Scientist: The target is phosphoribosylglycinamide formyltransferase, possibly just one domain of it: MTAAPVERLRALCLALPEVEERTSHGEPTWFAGSGRRARVFVTLSDHHHDDRLAFWCAAPGGAQERFVAEDPERYFRPPYVGHRGWLGVYLDGPAPDWRRIEGLVAQAHALVGPGG

The starting design is a nanobody: QVQLVESGGGLVQAGGSLRLSCAASGRTSSILSVGWFRQAPGKERESVAAIFWAGIPTHYADSVKGRFTISRDNSKNTVYLQMNSLKPEDTAVYYCAAQKDLGGDEPEFYDYWGQGTQVTVSS

Co-folded model of the target and the binder:
Amino acid sequence: MTAAPVERLRALCLALPEVEERTSHGEPTWFAGSGRRARVFVTLSDHHHDDRLAFWCAAPGGAQERFVAEDPERYFRPPYVGHRGWLGVYLDGPAPDWRRIEGLVAQAHALVGPGG
Amino acid sequence: QVQLVESGGGLVQAGGSLRLSCAASGRTSSILSVGWFRQAPGKERESVAAIFWAGIPTHYADSVKGRFTISRDNSKNTVYLQMNSLKPEDTAVYYCAAQKDLGGDEPEFYDYWGQGTQVTVSS
């Protein structure tokens, strides 16, 4: 519905080194690296699992619980990958925290990249 | 370790139906999603449909939308592909594959593969 948050997320992802955008399970998804070694660090969740616009990102151990406890209106445990510590971030709320989102995206990229 | 075994392939006349099964065994708790792929002679292996292990379908190839349905029986470690209104163009070896980590839809992102089952649709 609103494209502006998605375009901003896309720009943040593509600004990082060695990023490709491809489809994963029906959603725009950003990969660190290329070919068969590429690793997903952010995937969009556009009304597929509820009526919300969100993304899921890789996160270090413990981060999901801390972010969700701090602000459950902005952060959630995503389905399917949440048990592996991934963090869900809503984009359709009143004021996404774009500075924090930029940090989360960069951190996710670093976690899955070659240095891993 | 995950093992996948396809079954249900065969010969069918155009307009007919088949149901493929993909039985998973081993460390099935490590499965994130399962996909069906197909490869016709002289063509690249292509994605047909996929489903999260939790049982939510994720996508279908445009060429099969409305005709094929992917599903999973919650009580079994088995994923199905119901293929209706079959066409000669659906003739291929069909493979199931499992992805343990979130990845792309292309075959290169799938970790475990079955042996394949032949589907032949005659006119």

How does it sit on the target?

Colleague: The structures, and every verdict on binding, come from computation rather than measurement. Numbering runs sequentially along each chain, with no antibody scheme.

The binder's CDR1 and CDR2 gather around the target's His25 and Tyr80. In CDR3, Leu102 rests against the target's Val40, Thr43 and Trp86, while Gly103 and Asp105 hydrogen-bond along the target's stretch from Thr23 to His25. The binder's Asp101 forms a salt bridge with the target's Arg84, and its Glu106 and Glu108 pair with the target's Arg22.

Scientist: The first candidate is Phe52→Leu/Phe109→Arg. In the binder, Phe52 of CDR2 lies against the target's His25 and Tyr80, and Phe109 of CDR3 against its Arg22 and Phe31. What happens?

Colleague: Predicted binding is greatly reduced, and no reliable bound arrangement emerges. Two aromatic rings go at once, and a positive charge may land beside the target's Arg22. Either substitution could be responsible.

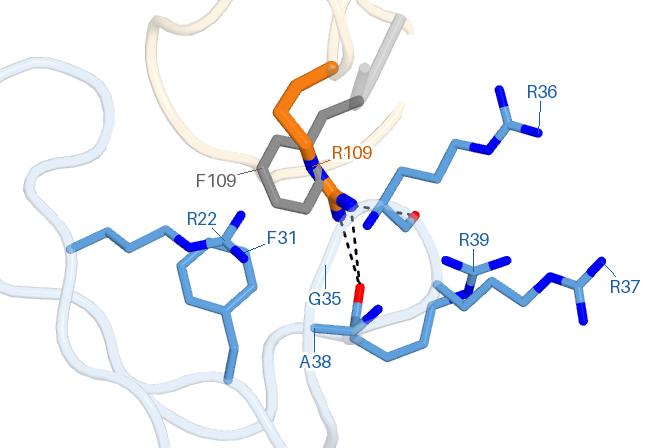
Phe109→Arg near the target's Arg22, Phe31 and Arg36, with the old side chain gray, the new one orange and target residues blue. In every panel, a dashed line is a polar contact in that particular model; a bond that most other predictions lack is treated as absent in the text.

Scientist: And Phe52→Leu alone, replacing just the ring against His25 and Tyr80?

Colleague: That is predicted to impair binding, though less than the pair. Leucine reaches both target residues, but the binder's Leu32 loses the target's Val81, and its Asp105 loses a backbone hydrogen bond with the target's Thr23. A flat ring probably fits these aromatic neighbors better than a branched chain.

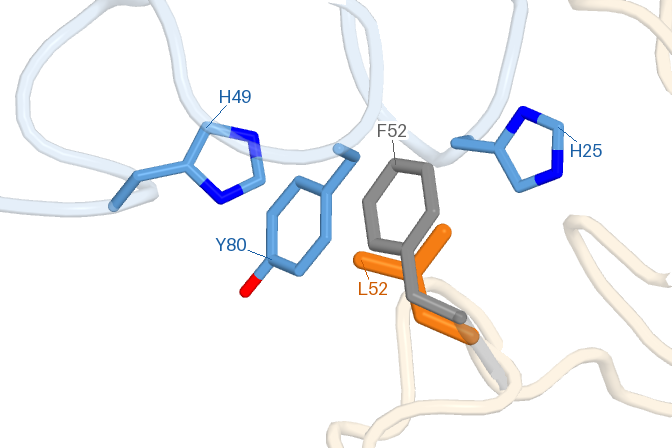
Phe52→Leu with the target's His25, His49 and Tyr80.

Scientist: The binder's Gly104, in CDR3, only grazes the target's Thr23, Ser24 and Phe31. What does Gly104→Phe do?

Colleague: Predicted binding falls steeply, and the complex cannot be placed with confidence. There may be no room for a side chain, or the loop may need a backbone shape that glycine adopts most easily.

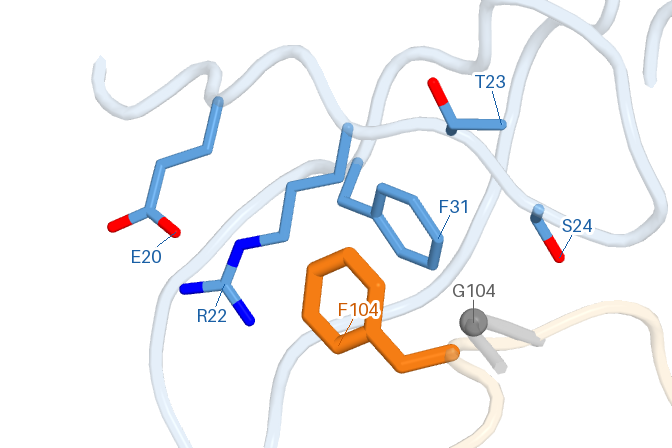
Gly104→Phe with the target's Thr23, Ser24 and Phe31.

Scientist: What about Phe52→Tyr, at the binder position facing His25 and Tyr80?

Colleague: Predicted binding is improved, and this becomes the baseline. Tyrosine meets the same two target residues, so the contacts don't explain the gain. It keeps the ring and adds a hydroxyl, which may suit these partly polar surroundings.

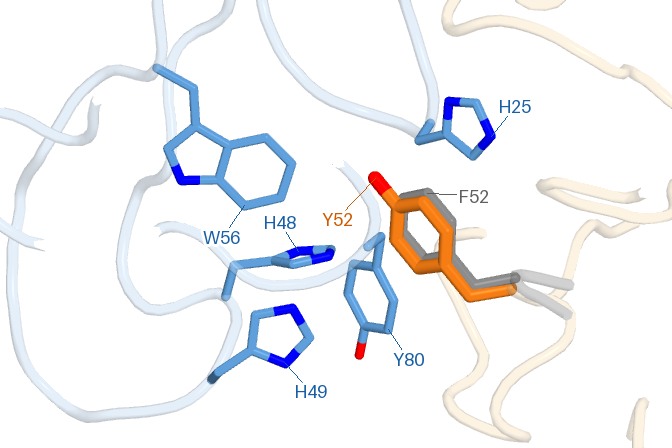
Phe52→Tyr with the target's His25, His49 and Tyr80.

Scientist: Next is His59→Asn. That CDR2 histidine brushes the target's His25 and Gly26.

Colleague: Predicted binding is essentially unchanged, so His59 stays. Asparagine is just as loosely engaged with those residues, which suggests that little depends on the histidine ring.

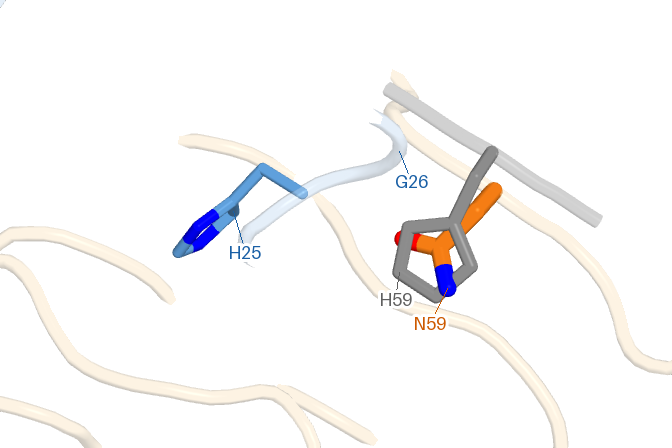
His59→Asn with the target's His25 and Gly26.

Scientist: Then comes Ile56→Gly/Lys100→Thr. The binder's Ile56 leans on the target's Tyr80, and the backbone of its Lys100 hydrogen-bonds to the target's Arg84. How does the pair fare?

Colleague: It is predicted to improve binding, and both substitutions enter the baseline. Gly56 hardly reaches Tyr80, while Thr100 keeps the backbone bond to Arg84. Elsewhere, the binder's Gly55 gains a backbone hydrogen bond to Tyr80, Pro57 meets the target's His48, and Asp105 adds a hydrogen bond to Thr23. The binder's Thr58 and Gln99 both let go of His25.

Glycine may let CDR2 settle differently, and removing lysine may ease repulsion near Arg84. Neither substitution appears alone, so the credit can't be divided.

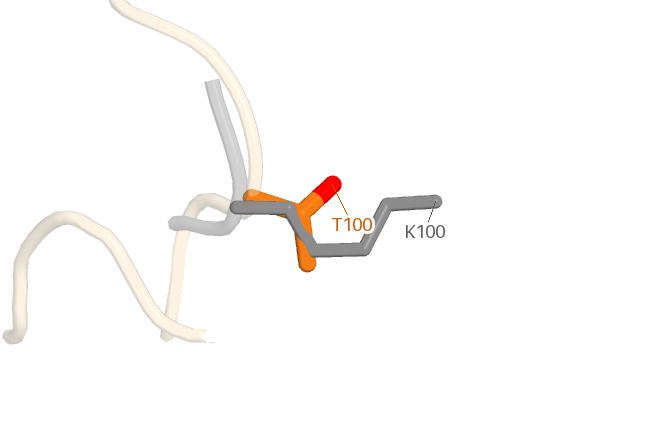
Lys100→Thr, with no target residue close enough to be drawn.

Scientist: In CDR1 of this baseline, Ser33 hydrogen-bonds to the target's His25. What comes of Ser33→Thr?

Colleague: Predicted binding is improved, and Thr33 joins the baseline. Threonine preserves the hydrogen bond and also presses against His25. Its extra methyl group probably fills a little space without sacrificing the hydroxyl.

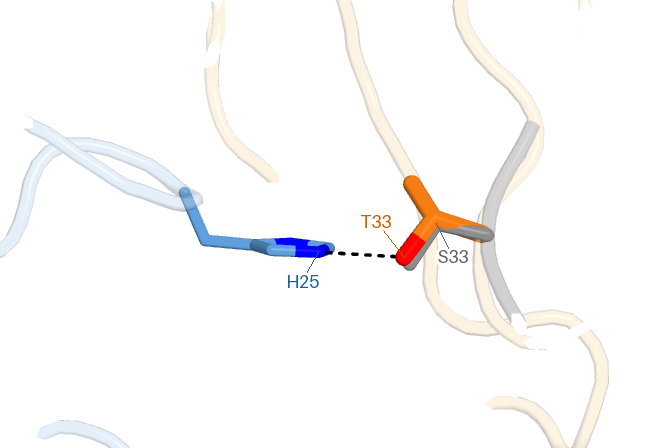
Ser33→Thr with the target's His25.

Scientist: The binder's Pro57, in CDR2, sits against the target's His48 and His49. How about Pro57→Gln?

Colleague: Predicted binding stays about level, and proline is kept. Glutamine touches both histidines and also Tyr80, to which its backbone makes a hydrogen bond. The binder's Tyr52 picks up the target's Trp56, and Asp105 nestles against Thr23. These additions bring no net gain, perhaps because they are offset by losing proline's rigidity.

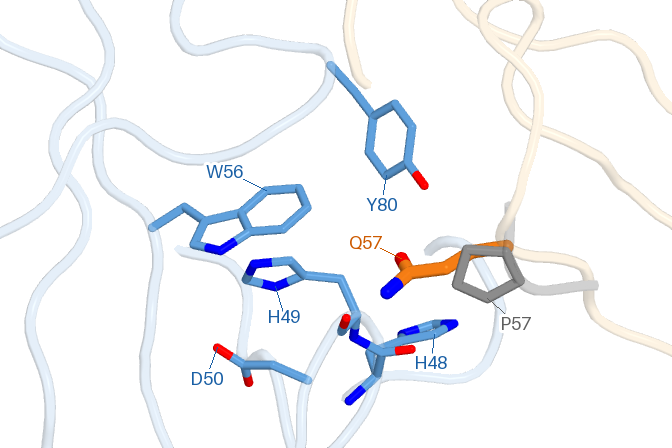
Pro57→Gln with the target's His48, His49 and Tyr80.

Scientist: Now Asp105→Asn. This CDR3 aspartate bonds backbone to backbone with the target's Thr23, makes another hydrogen bond to that residue, lies against Ser24, and hydrogen-bonds to the backbone of His25 and Gly26.

Colleague: The substitution is predicted to impair binding severely. Asparagine retains the bonds to the backbones of Thr23 and His25 but loses the rest. The binder's Pro57 gains Tyr80, while Tyr52 loses a contact it has by now with His49. Aspartate accepts hydrogen bonds at both of its charged oxygens, and turning one into a neutral donor probably disrupts that network despite the similar shape.

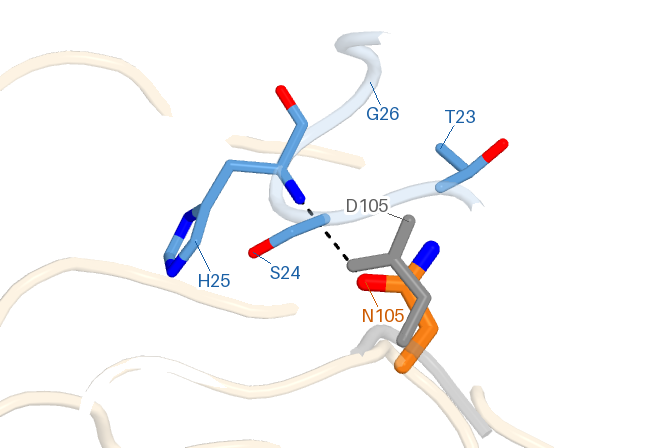
Asp105→Asn with the target's Thr23, Ser24, His25 and Gly26.

Scientist: The baseline's Tyr52 contacts the target's His25, His49 and Tyr80. What happens with Tyr52→Ile?

Colleague: Predicted binding is sharply reduced. Isoleucine keeps His25 and Tyr80 but not His49, and the binder's Leu32 and Gly55 both lose their hold on Tyr80. The ring may help organize the neighboring contacts in a way that a shorter, branched chain cannot.

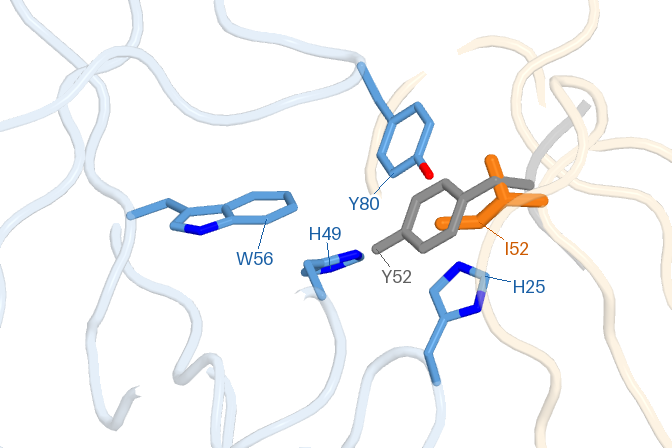
Tyr52→Ile with the target's His25, His49, Trp56 and Tyr80.

Scientist: And Pro57→Leu, where the binder's proline meets His48 and His49?

Colleague: There is no real change in predicted binding, so the baseline stands. Leucine keeps both histidines and adds Tyr80, including a backbone hydrogen bond, while Tyr52 loses His49. The position seems to accept a nonpolar chain as readily as a polar one.

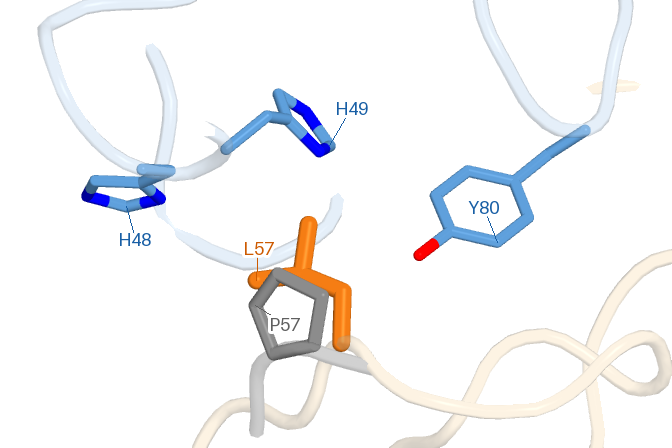
Pro57→Leu with the target's His48, His49 and Tyr80.

Scientist: The binder's Ser30, in CDR1, starts out with a backbone bond to the target's Arg84 but only skims it in this baseline. What does Ser30→Ala do?

Colleague: Predicted binding is much the same, and serine remains. Alanine has an equally faint contact with Arg84, so the hydroxyl appears to contribute little.

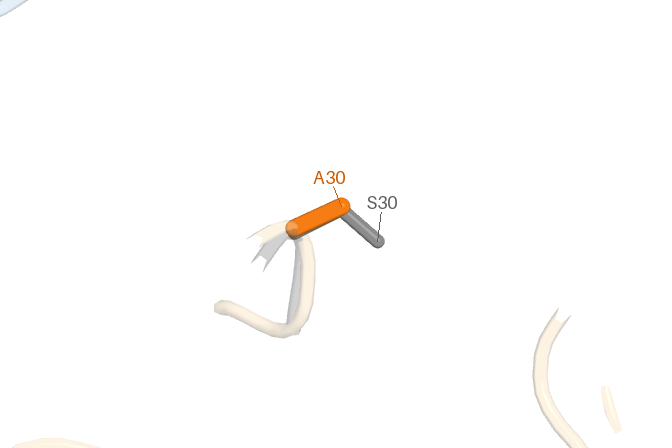
Ser30→Ala, with no target residue near enough to be shown.

Scientist: What about Ser30→Lys, at that same spot on the fringe of Arg84?

Colleague: This too leaves predicted binding about where it was, and it isn't adopted. Lysine scarcely contacts Arg84. Its charge might be expected to repel the arginine, but the side chain can probably point into solvent.

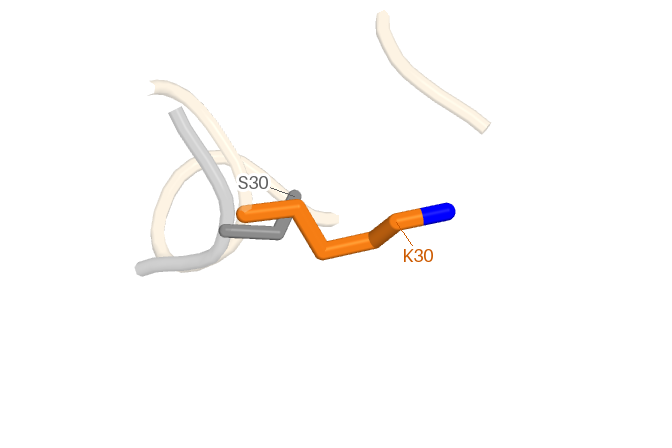
Ser30→Lys, with no target residue within drawing range.

Scientist: Next is Pro57→Asn, again replacing the binder's proline beside His48 and His49.

Colleague: Predicted binding is effectively unchanged, and Pro57 stays. Asparagine touches His48 and hydrogen-bonds to its backbone, and it engages Tyr80 through both contact and hydrogen bonding. Neither it nor Tyr52 now reaches His49. New hydrogen bonds may merely replace bonds to water, and with three different replacements scoring alike, this position looks tolerant.

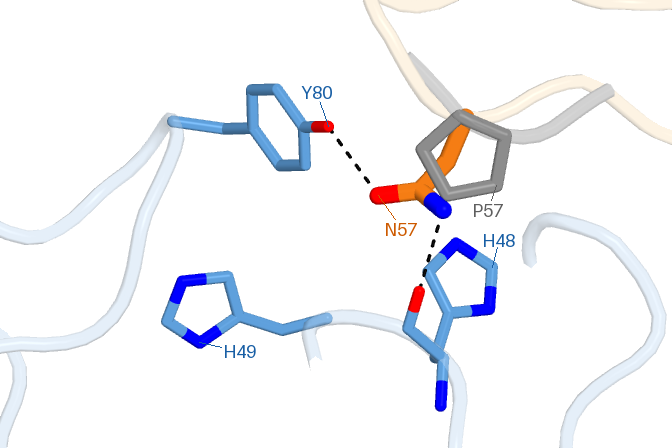
Pro57→Asn with the target's His48, His49 and Tyr80.

Scientist: How does Gly104→Arg fare, given the binder glycine's light contact with Thr23, Ser24 and Phe31?

Colleague: It is predicted to impair binding greatly, with no dependable docking left to inspect. Since neutral phenylalanine has a similar effect, bulk or backbone shape is a likelier cause than charge.

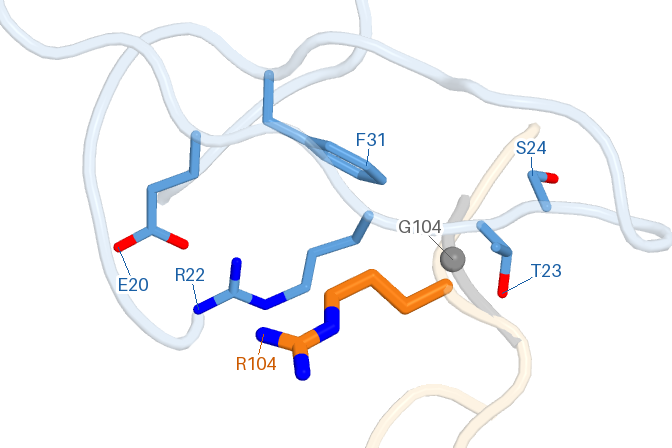
Gly104→Arg with the target's Arg22, Thr23, Ser24 and Phe31.

Scientist: Then Tyr52→Leu, replacing the binder's ring among His25, His49 and Tyr80?

Colleague: Predicted binding drops a long way. Leucine holds His25 and Tyr80 and misses His49. That loss alone is an unlikely explanation, since Pro57→Leu and Pro57→Asn shed the same contact at no evident cost. The broad aromatic face probably matters more.

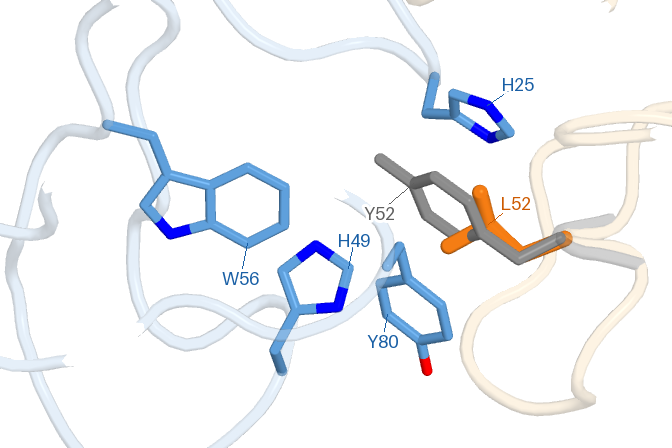
Tyr52→Leu with the target's His25, His49, Trp56 and Tyr80.

Scientist: And Tyr52→Thr, among those same three target residues?

Colleague: Predicted binding is greatly reduced, and the binder's placement becomes uncertain. Threonine offers a hydroxyl, but on a short side chain that presumably cannot fill the space the ring occupies.

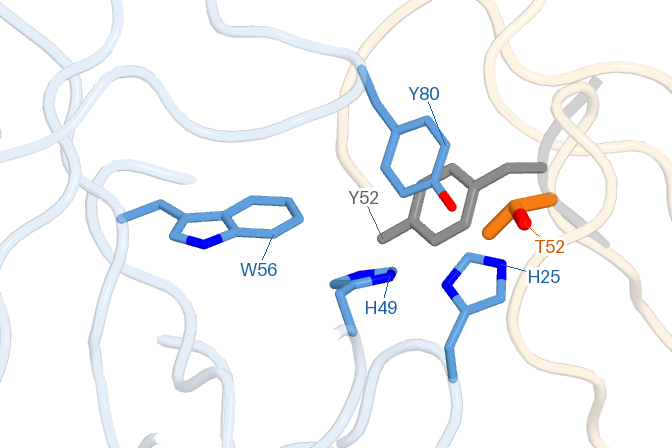
Tyr52→Thr with the target's His25, His49, Trp56 and Tyr80.

Scientist: The binder's Leu102, in CDR3, tucks against the target's Val40, Thr43 and Trp86. What is the result of Leu102→Trp?

Colleague: The predicted loss of binding is large. Tryptophan keeps those partners, reaches the target's Trp56 and Val81, and hydrogen-bonds to Ser24, while the binder's Pro57 gains Tyr80. However, the salt bridge between the binder's Asp101 and the target's Arg84 disappears. The larger ring may overfill the pocket and displace the loop, at a cost the extra contacts don't repay.

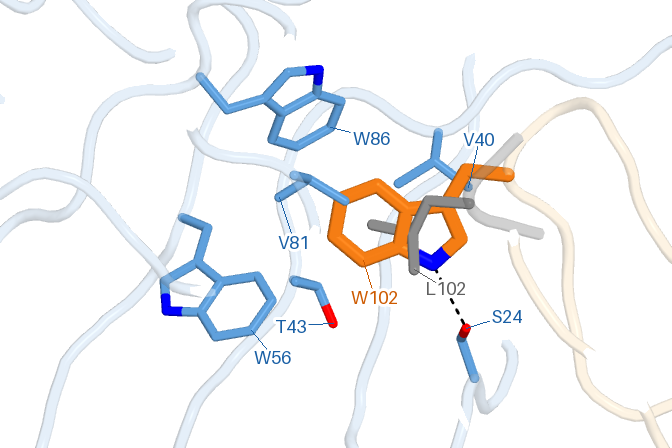
Leu102→Trp with the target's Ser24, Val40, Thr43, Trp56, Val81 and Trp86.

Scientist: Consider Asp101→Glu/Gly104→Leu. The binder's Asp101 makes that salt bridge with Arg84, and its Gly104 lies just within reach of Thr23, Ser24 and Phe31.

Colleague: Together they are predicted to impair binding severely, and no trustworthy complex forms in the model. Replacing Gly104 could be enough, judging by the other substitutions there. Glutamate keeps the charge on a longer chain, but its own effect can't be separated out.

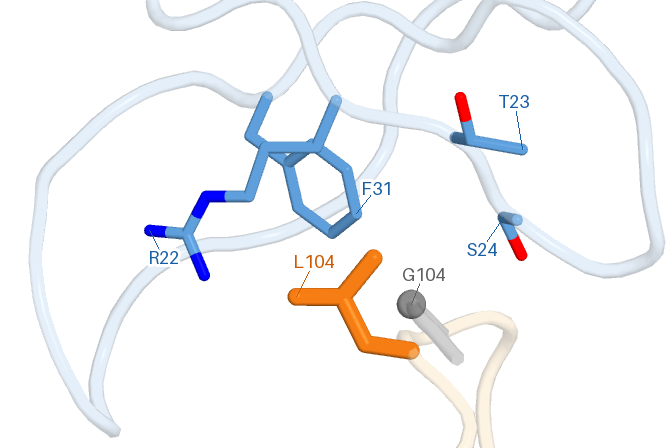
Gly104→Leu with the target's Arg22, Thr23, Ser24 and Phe31.

Scientist: Which design is best overall?

Colleague: The one carrying Ser33→Thr/Phe52→Tyr/Ile56→Gly/Lys100→Thr. Its predicted binding is greatly improved over the start, and its interface is modelled with confidence. Its sequence is: QVQLVESGGGLVQAGGSLRLSCAASGRTSSILTVGWFRQAPGKERESVAAIYWAGGPTHYADSVKGRFTISRDNSKNTVYLQMNSLKPEDTAVYYCAAQTDLGGDEPEFYDYWGQGTQVTVSS

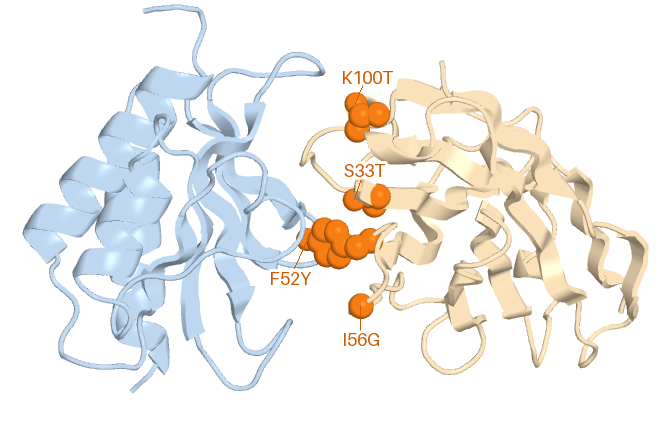
The whole final complex, with the target pale blue, the binder pale orange and the side chains that differ from the start as orange spheres.

Scientist: So what does this target want from a binder?

Colleague: Around the target's His25 and Tyr80, the predictions favor an aromatic ring at binder position 52, with tyrosine ahead of phenylalanine, and threonine at 33 to both bond with and touch His25. Gly56 and Thr100 are favored as a pair.

In CDR3, they favor leucine at 102 for the pocket by Val40, Thr43 and Trp86, glycine at 104, and a charged aspartate at 105 for the stretch from Thr23 to Gly26. The best design also keeps Asp101 paired with Arg84, Glu106 and Glu108 paired with Arg22, and Phe109 against Arg22 and Phe31, though no candidate tests these individually.

Binder positions 30, 57 and 59 tolerate the substitutions tried without a predicted gain. The predictions argue against nonaromatic residues at 52, tryptophan at 102, bulky side chains at 104 and asparagine at 105, and against assuming that more contacts make a better design.